The target is a DUF302 domain-containing protein from Chitinophaga.

Target sequence: MKTDKINTVIDQPFEQVLTAARKAIVNNGFLLLHEINPQAILASHQIVIGPIRQLLFFHPAYMQQLLQADPNAVIEVPLKLVLREVDDHSTAVTYSDPVLQLQDYSGLETLGSELSQRVTALLKELL

Starting minibinder sequence: SENFDVDAELPAEDLEKLFMGYSAFMLDKAEENGIDPLNDKEFMIQFQDGWNKLKKAEAEKLAQ

Co-folded model of the target and the binder:
Amino acid sequence: MKTDKINTVIDQPFEQVLTAARKAIVNNGFLLLHEINPQAILASHQIVIGPIRQLLFFHPAYMQQLLQADPNAVIEVPLKLVLREVDDHSTAVTYSDPVLQLQDYSGLETLGSELSQRVTALLKELL
Amino acid sequence: SENFDVDAELPAEDLEKLFMGYSAFMLDKAEENGIDPLNDKEFMIQFQDGWNKLKKAEAEKLAQ
């Protein structure tokens, strides 16, 4: 089974990439639904880790399309972007390729391609 | 910070209910104004701001 995970490193500090990612998500037609901050969660349990942030994003109009075509695909959404500090000057970005996430669902190939194009465009704004 | 004083996270069930209601509101507003909700950047910025405020208000209620 082929992995749909894409990992890249951006030569910019964590907080700069995080700020840019929030804007890029909205600029490319997504709603930023929620952020999960594992660093803060683990700190409340006395576990210290470096900066990491999960950005969950989608759009209700895409949800409507997905449900009409194949409701079983709801498990694949919202989309997620994970940012992790590598060092003071670089940030790792991890996400799943929507083409591969949705390719095995009936009637969702075109949606998967459209989402992949939008995610690619948002990632270009981080570079 | 550092020692981040995180706002209370919404439980997954509450977040889902809030999103479903807000999604209906957002799509109705786009229709009322003749807006394509997938391709209007100004509309999406406005509704992102509203979503952020709604989540914050709900999280603050649950923390009381």
């Amino acid at each position: 089974m082929k992995t749909d995970k894409i990992n890249t490193v951006i030569d910019q500090p964590f907080e700069q990439v995080l700020t840019a990612a929030r804007k890029a998500i909205v600029n490319n037609g997504f709603l930023l639904l929620h952020e999960i901050n594992p660093q803060a969660i683990l700190a409340s349990h006395q576990i210290v880790i470096g900066p990491i942030r999960q950005l969950l994003f989608f759009h209700p109009a895409y949800m409507q399309q997905l449900l009409q075509a194949d409701p079983n695909a709801v498990i694949e959404v919202p989309l997620k972007l994970v940012l992790r500090e590598v060092d003071d000057h670089s940030t790792a970005v991890t996400y799943s390729d929507p083409v591969l996430q949705l390719q095995d669902y009936s009637g969702l190939e075109t949606l998967g391609s459209e989402l992949s194009q939008r995610v690619t465009a948002l990632l270009k704004e981080l570079l | 910070s550092e020692n981040f004083d995180v706002d209370a996270e919404l439980p997954a069930e509450d977040l889902e209910k809030l999103f479903m209601g807000y999604s209906a509101f957002m799509l109705d507003k786009a229709e009322e104004n003749g807006i394509d909700p997938l391709n209007d950047k100004e509309f999406m910025i406005q509704f992102q701001d509203g979503w952020n405020k709604l989540k914050k208000a709900e999280a603050e209620k649950l923390a009381q």

All structures and outcomes here come from computer predictions, and none has been measured in an experiment.

Q: In a binder loop, L38 rests against the target's H59, A61 and Y62, and its backbone hydrogen-bonds to R118. What does L38I do?

A: The modelled interface improves, and this variant becomes the reference, the best design so far, on which the next round builds. Isoleucine keeps the packing and also reaches target G29, though the R118 bond goes. Branching closer to the backbone may fit this surface better.

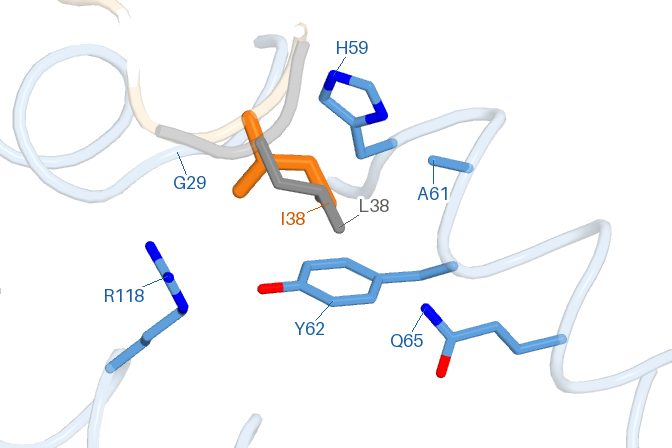
L38I, with the old side chain in gray, the new one in orange, and target residues including G29, H59, A61, Y62 and R118 in blue. Each close-up shows one of several predicted models, with close polar atoms joined by dashes; only those that persist from model to model count as bonds in the text.

Q: F47, in the binder's second helix, lies against target L31 and P60. How does F47M fare?

A: Predicted affinity rises, and the mutation is kept. Methionine only grazes L31, but binder Y22 and M26 now reach that leucine, and M26 also meets target H59. Removing the rigid ring probably lets the first helix settle closer.

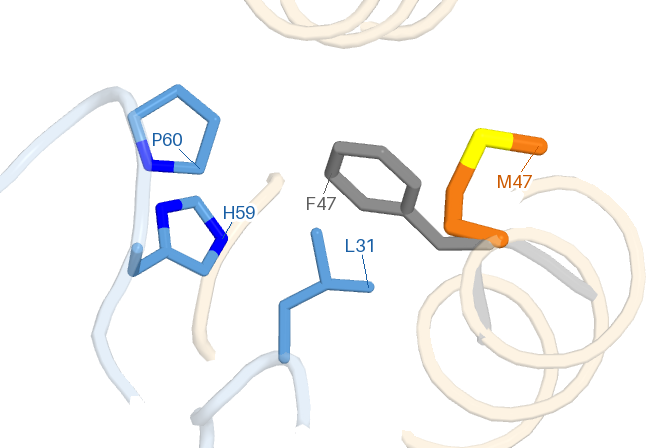
F47M beside target L31, H59 and P60.

Q: Binder N52, also in the second helix, has no lasting contact with the target. What comes of N52D?

A: Predicted affinity holds about level, so the reference stays. Aspartate just brushes target L32, apparently too peripheral for its charge to matter.

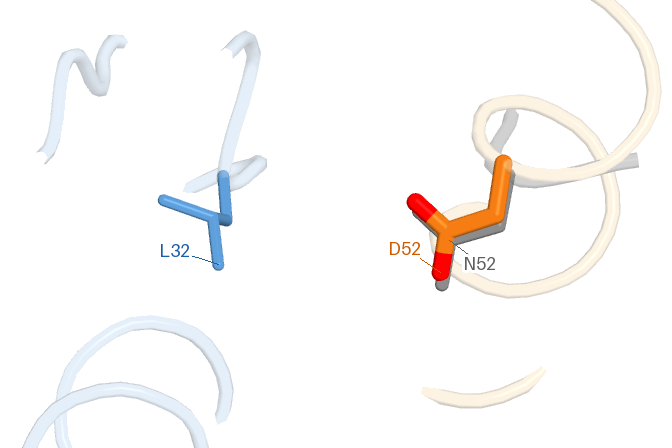
N52D near target L32.

Q: The binder's I38 sits against target H59, A61 and Y62. What happens with I38A?

A: The modelled interface deteriorates sharply. Of that packing, alanine retains only H59, and binder P37 loses its backbone hydrogen bond to the same histidine. The bond to target R118 returns, but seemingly cannot replace the missing hydrophobic bulk.

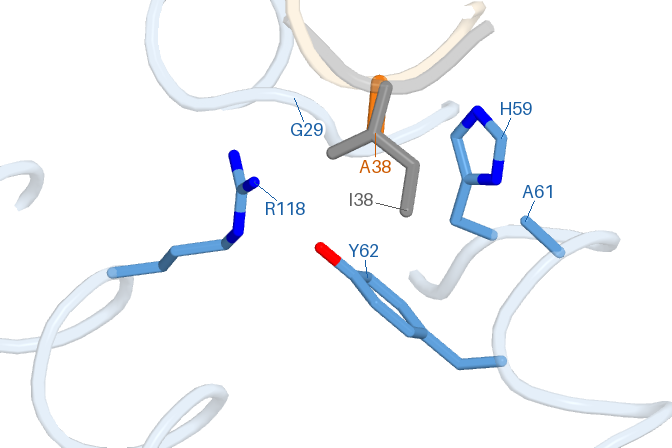
I38A with target H59, A61, Y62 and R118.

Q: Q48, in the binder's second helix, contacts target V26, L31 and L32 and hydrogen-bonds to the L32 backbone. What is the effect of Q48M?

A: Predicted affinity falls steeply. Methionine still touches L31 and L32, but has no amide to bond with the target's strand. Binder F19, Y22 and M26 all leave L31, while the first helix picks up contacts with target H59, M63 and Q64. The hydrogen bond may help position the whole binder.

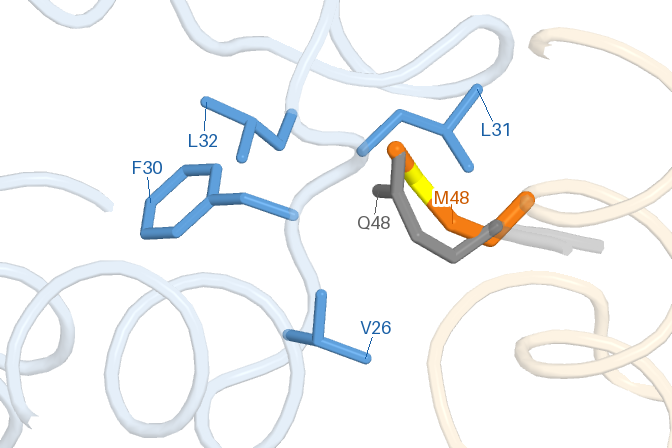
Q48M with target V26, F30, L31 and L32.

Q: Y22, in the binder's first helix, leans on target L31, while binder I38 meets H59, A61 and Y62. How do Y22Q and I38L perform together?

A: The modelled interface deteriorates. Q22 finds no steady partner, and L38 keeps the loop's packing and restores the backbone bond to target R118. Binder M26 loses target H59, although binder D7 gains hydrogen bonds to target H34 and E35. Leucine has already ranked below isoleucine here, so the cost of Y22Q itself is uncertain.

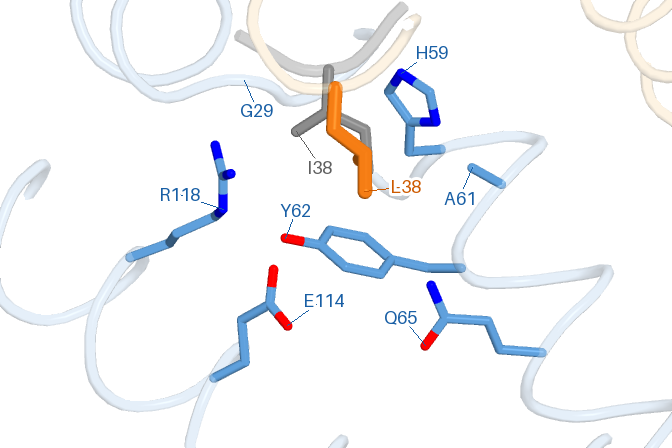
I38L among target residues including H59, A61, Y62 and R118.

Q: From the first helix, binder M26 spans target L31, H59 and P60. Where does M26I lead?

A: Predicted affinity falls. Isoleucine reaches only P60, and contacts shift elsewhere, with binder I38 losing target H59 and binder M44 losing target F30, despite gains near target V26, N27 and R118. A shorter, branched side chain seems unable to bridge the same gap.

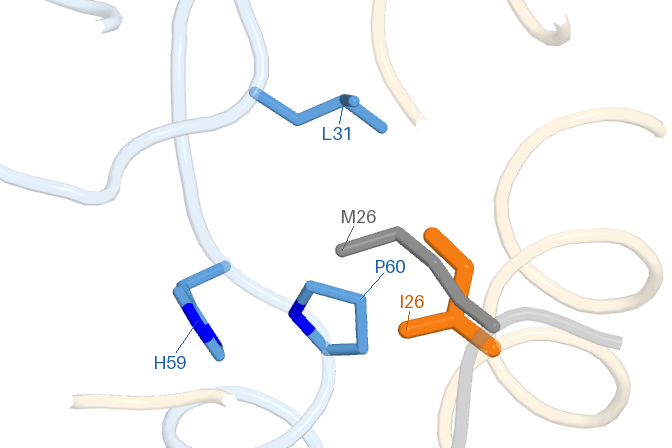
M26I facing target L31, H59 and P60.

Q: The backbone of P37, in the binder's loop, hydrogen-bonds to target H59. What does P37H bring?

A: It brings a large fall in predicted affinity. Histidine lies against target H59 and A61, but the hydrogen bond disappears and binder I38 loses A61. Proline's constrained ring plausibly holds the loop in the shape that this bond requires.

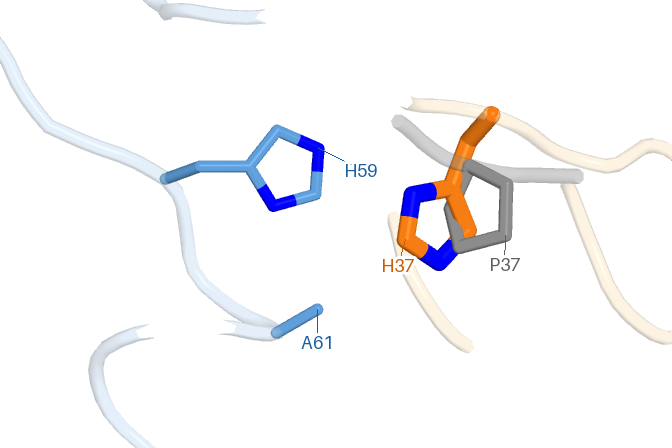
P37H next to target H59 and A61.

Q: Binder L27, in the first helix, covers target P60 and A61. How does the design respond to L27S?

A: Its modelled interface deteriorates. Serine makes no consistent contact, and binder M26 slips off target L31. A small polar group is probably a poor cover for this nonpolar patch.

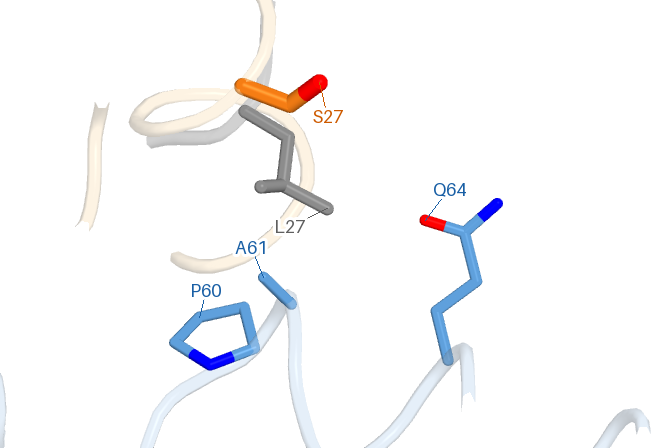
L27S with target P60, A61 and Q64.

Q: In the binder's first helix, D14 has no stable target contact, while F19 touches target L31, L33 and P60. What follows from D14V with F19V?

A: Predicted affinity rises, and both mutations enter the reference. V14 remains uninvolved and V19 touches only L33, but binder D7 now lies against target H34, hydrogen-bonding to it and to the E35 backbone. The smaller residue at 19 may allow a better seating, though neither mutation can be credited separately.

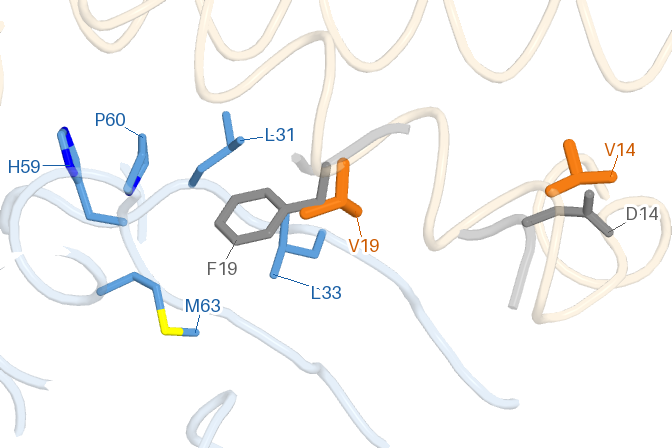
F19V and D14V, with target residues including L31, L33 and P60.

Q: W51, in the binder's second helix, rests on target L31 and L33 and hydrogen-bonds to the backbone of L32 and L33. What does W51I do?

A: The modelled interface deteriorates badly. Isoleucine keeps only the L31 contact. Binder M47 gains that leucine, but binder Y22 and M26 lose it. Tryptophan likely suits this strand because it combines a broad hydrophobic face with a hydrogen-bond donor.

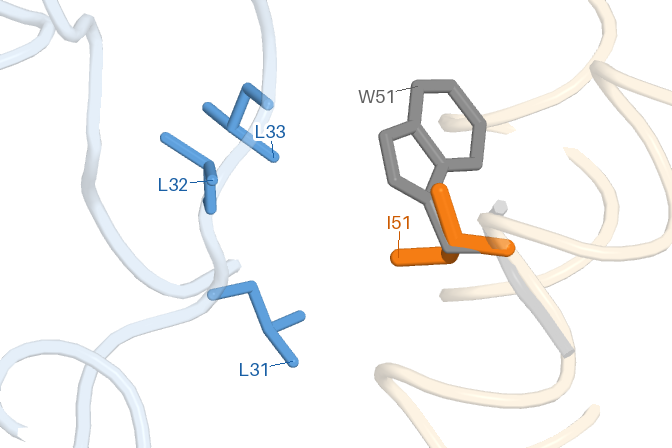
W51I alongside target L31, L32 and L33.

Q: In the current reference, binder L27 contacts target P60, A61 and Q64. How does L27F compare?

A: Predicted affinity falls. The ring keeps P60 and A61 but not Q64, and binder V19, M26 and P37 each lose some packing. Taken with the serine result, this suggests that the site needs leucine's size and shape as well as its hydrophobicity.

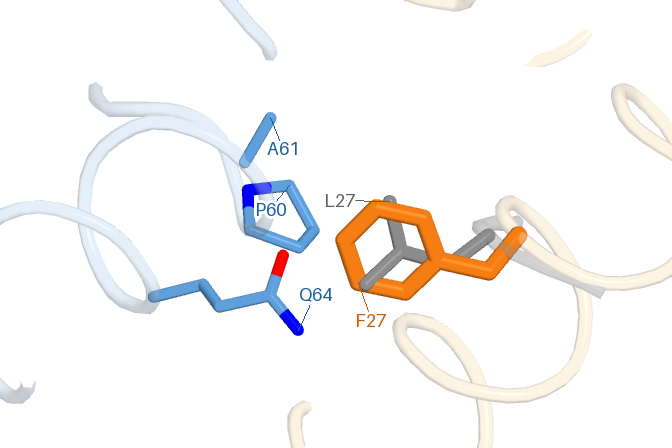
L27F beside target P60, A61 and Q64.

Q: Binder M44, in the second helix, nestles among target G29, F30, L31 and H59. What is the result of M44G?

A: The modelled interface deteriorates. Glycine has only a faint contact with target V26. Binder M47 moves onto target L31 and P60, while binder Y22 and M26 lose L31. The missing side chain probably leaves a gap that M47 only partly makes up for.

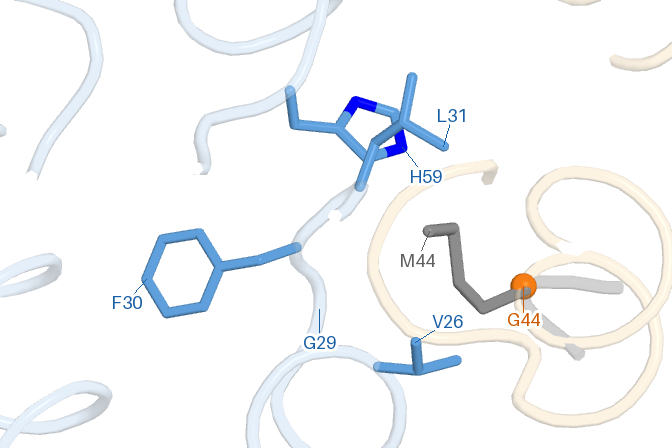
M44G with target V26, G29, F30, L31 and H59.

Q: On the binder's second helix, K41 skims target N27 and I45 skims target V26. What happens with K41R and I45Q?

A: The modelled interface is essentially unchanged in quality, and neither mutation is kept. Arginine lies against N27 and hydrogen-bonds to its backbone, while glutamine stays in light contact with V26. The contacts do not explain why the added bond brings no net gain.

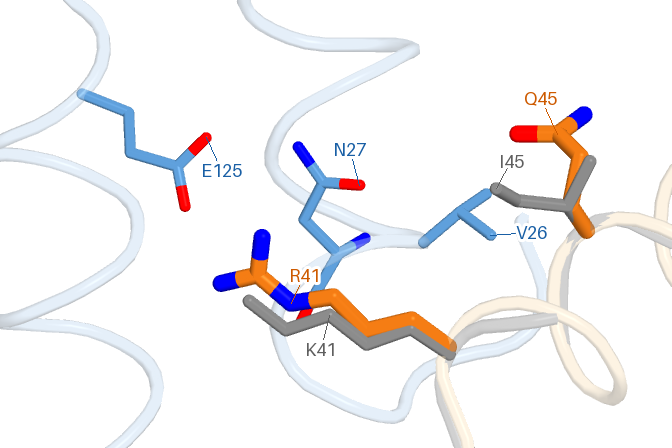
K41R and I45Q with target V26, N27 and E125.

Q: Binder P37 touches target H59 and bonds to it through the backbone, whereas D40, in the same loop, has no regular partner. How do P37F and D40N fare?

A: Predicted affinity falls a long way. F37 meets target H59 and A61 without the hydrogen bond, N40 stays unengaged, and binder I38 loses H59. The resemblance to P37H points to the loss of proline, although D40N may contribute.

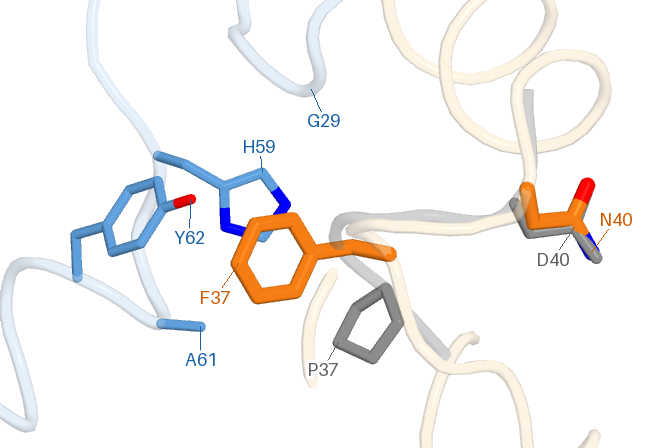
P37F and D40N with target G29, H59, A61 and Y62.

Q: Binder M44 contacts target G29, F30, L31 and H59, and binder Q48 meets V26, L31 and L32, bonding to the L32 backbone. What comes of combining M44W and Q48L?

A: The modelled interface deteriorates severely. The prediction cannot place the binder reliably, so no new contacts can be described. Crowding by tryptophan and the loss of glutamine's hydrogen bond are both plausible causes.

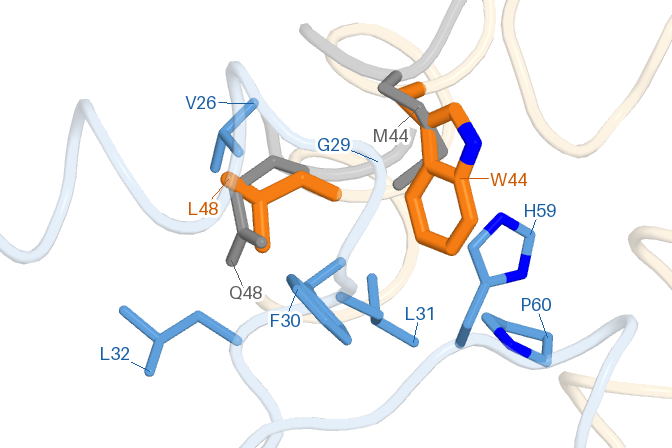
M44W and Q48L with target residues including F30, L31, L32 and H59.

Q: Binder M26 lies across target L31, H59 and P60. What is the effect of M26W?

A: Predicted affinity falls sharply. Tryptophan settles on no target residue, binder Y22 and M44 lose L31, and binder L27 loses target Q64. The bulky ring presumably cannot fit where flexible methionine does, and disturbs its neighbours.

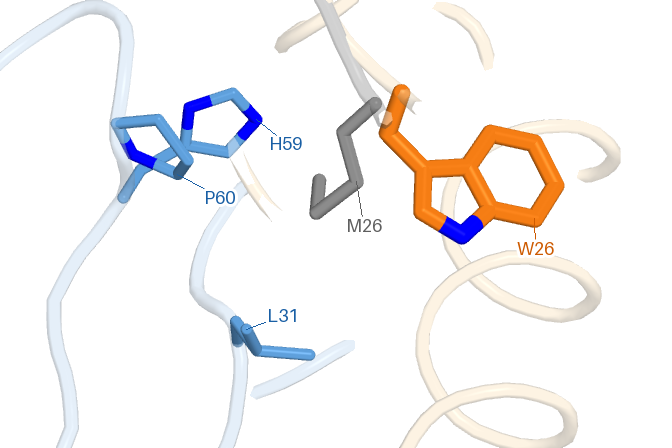
M26W near target L31, H59 and P60.

Q: Binder M44 fills the space by target G29, F30, L31 and H59. Where does M44Q lead?

A: The modelled interface deteriorates greatly. Glutamine retains only G29, and binder Y22 and M26 come off L31, despite new contacts from binder K41 and M47. Since glycine costs less, placing a polar amide in this largely nonpolar site may be worse than leaving it empty.

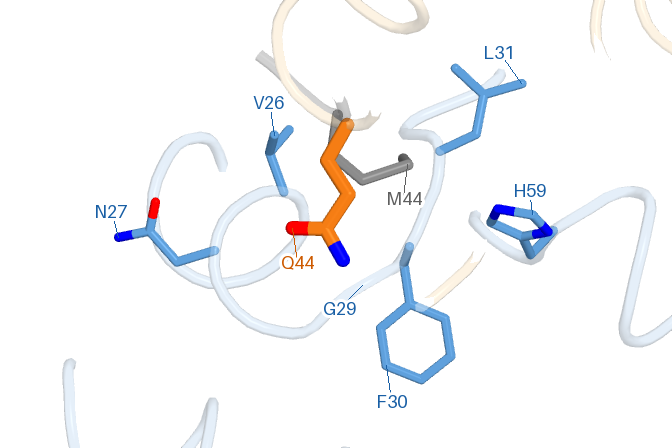
M44Q among target residues including G29, F30, L31 and H59.

Q: Binder I38 presses on target H59, A61 and Y62. What does I38R do?

A: Predicted affinity falls. Arginine holds A61 and Y62 and makes the backbone bond to target R118, but both it and binder M26 lose H59. Its long carbon stem may replace part of isoleucine's packing, which would explain why it costs less than alanine.

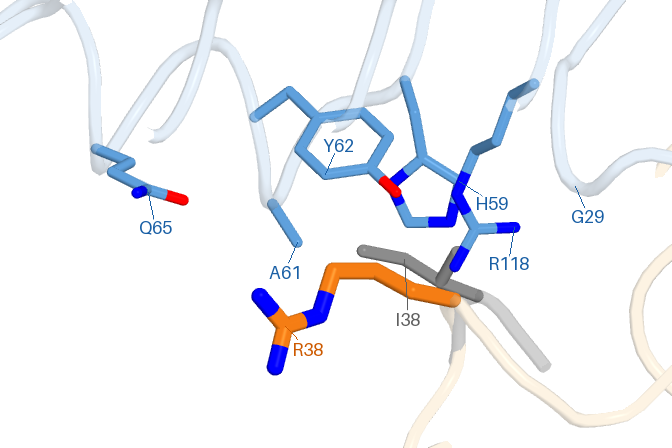
I38R with target H59, A61, Y62 and R118.

Q: Which design ranks best overall?

A: It is the one carrying D14V, F19V, L38I and F47M. Its interface is modelled with confidence, and its predicted affinity is far above that of the start.

Final sequence: SENFDVDAELPAEVLEKLVMGYSAFMLDKAEENGIDPINDKEFMIQMQDGWNKLKKAEAEKLAQ

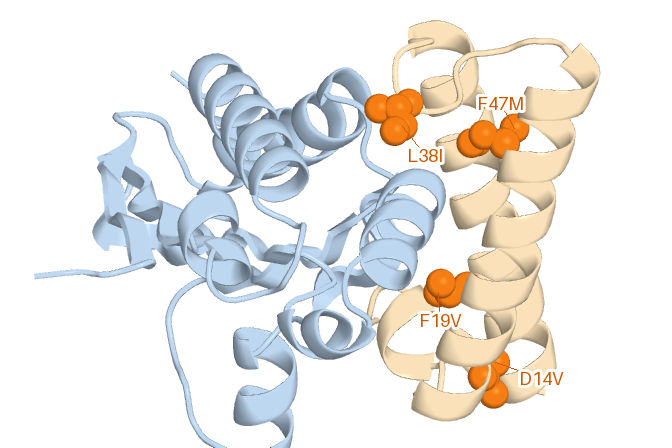
The final complex, with the target in pale blue, the binder in pale orange, and side chains that differ from the start as orange spheres.

Q: What does this target want from a binder?

A: The predictions favor closely fitted hydrophobic side chains over target L31 and the stretch from H59 to Y62. On the binder, that means flexible methionines at 26 and 44, leucine at 27 and isoleucine at 38. Nearby, less bulk can help: methionine is preferred to phenylalanine at 47, and valine at 19 is favored at least in combination with D14V.

They also favor hydrogen bonds involving backbone atoms. Binder Q48 and W51 engage the target's strand at L32 and L33, and binder P37 presents its own backbone to target H59. Binder D7, N39 and K55 add polar contacts, though no round tests them.

The models argue against replacing binder P37, putting purely hydrophobic side chains at 48 or 51, or placing aromatic rings at 26 or 27. Very small or polar residues at 27, 38 and 44 are also disfavored. An extra hydrogen bond is no assurance of higher predicted affinity, especially when it comes with lost packing on target L31 or H59.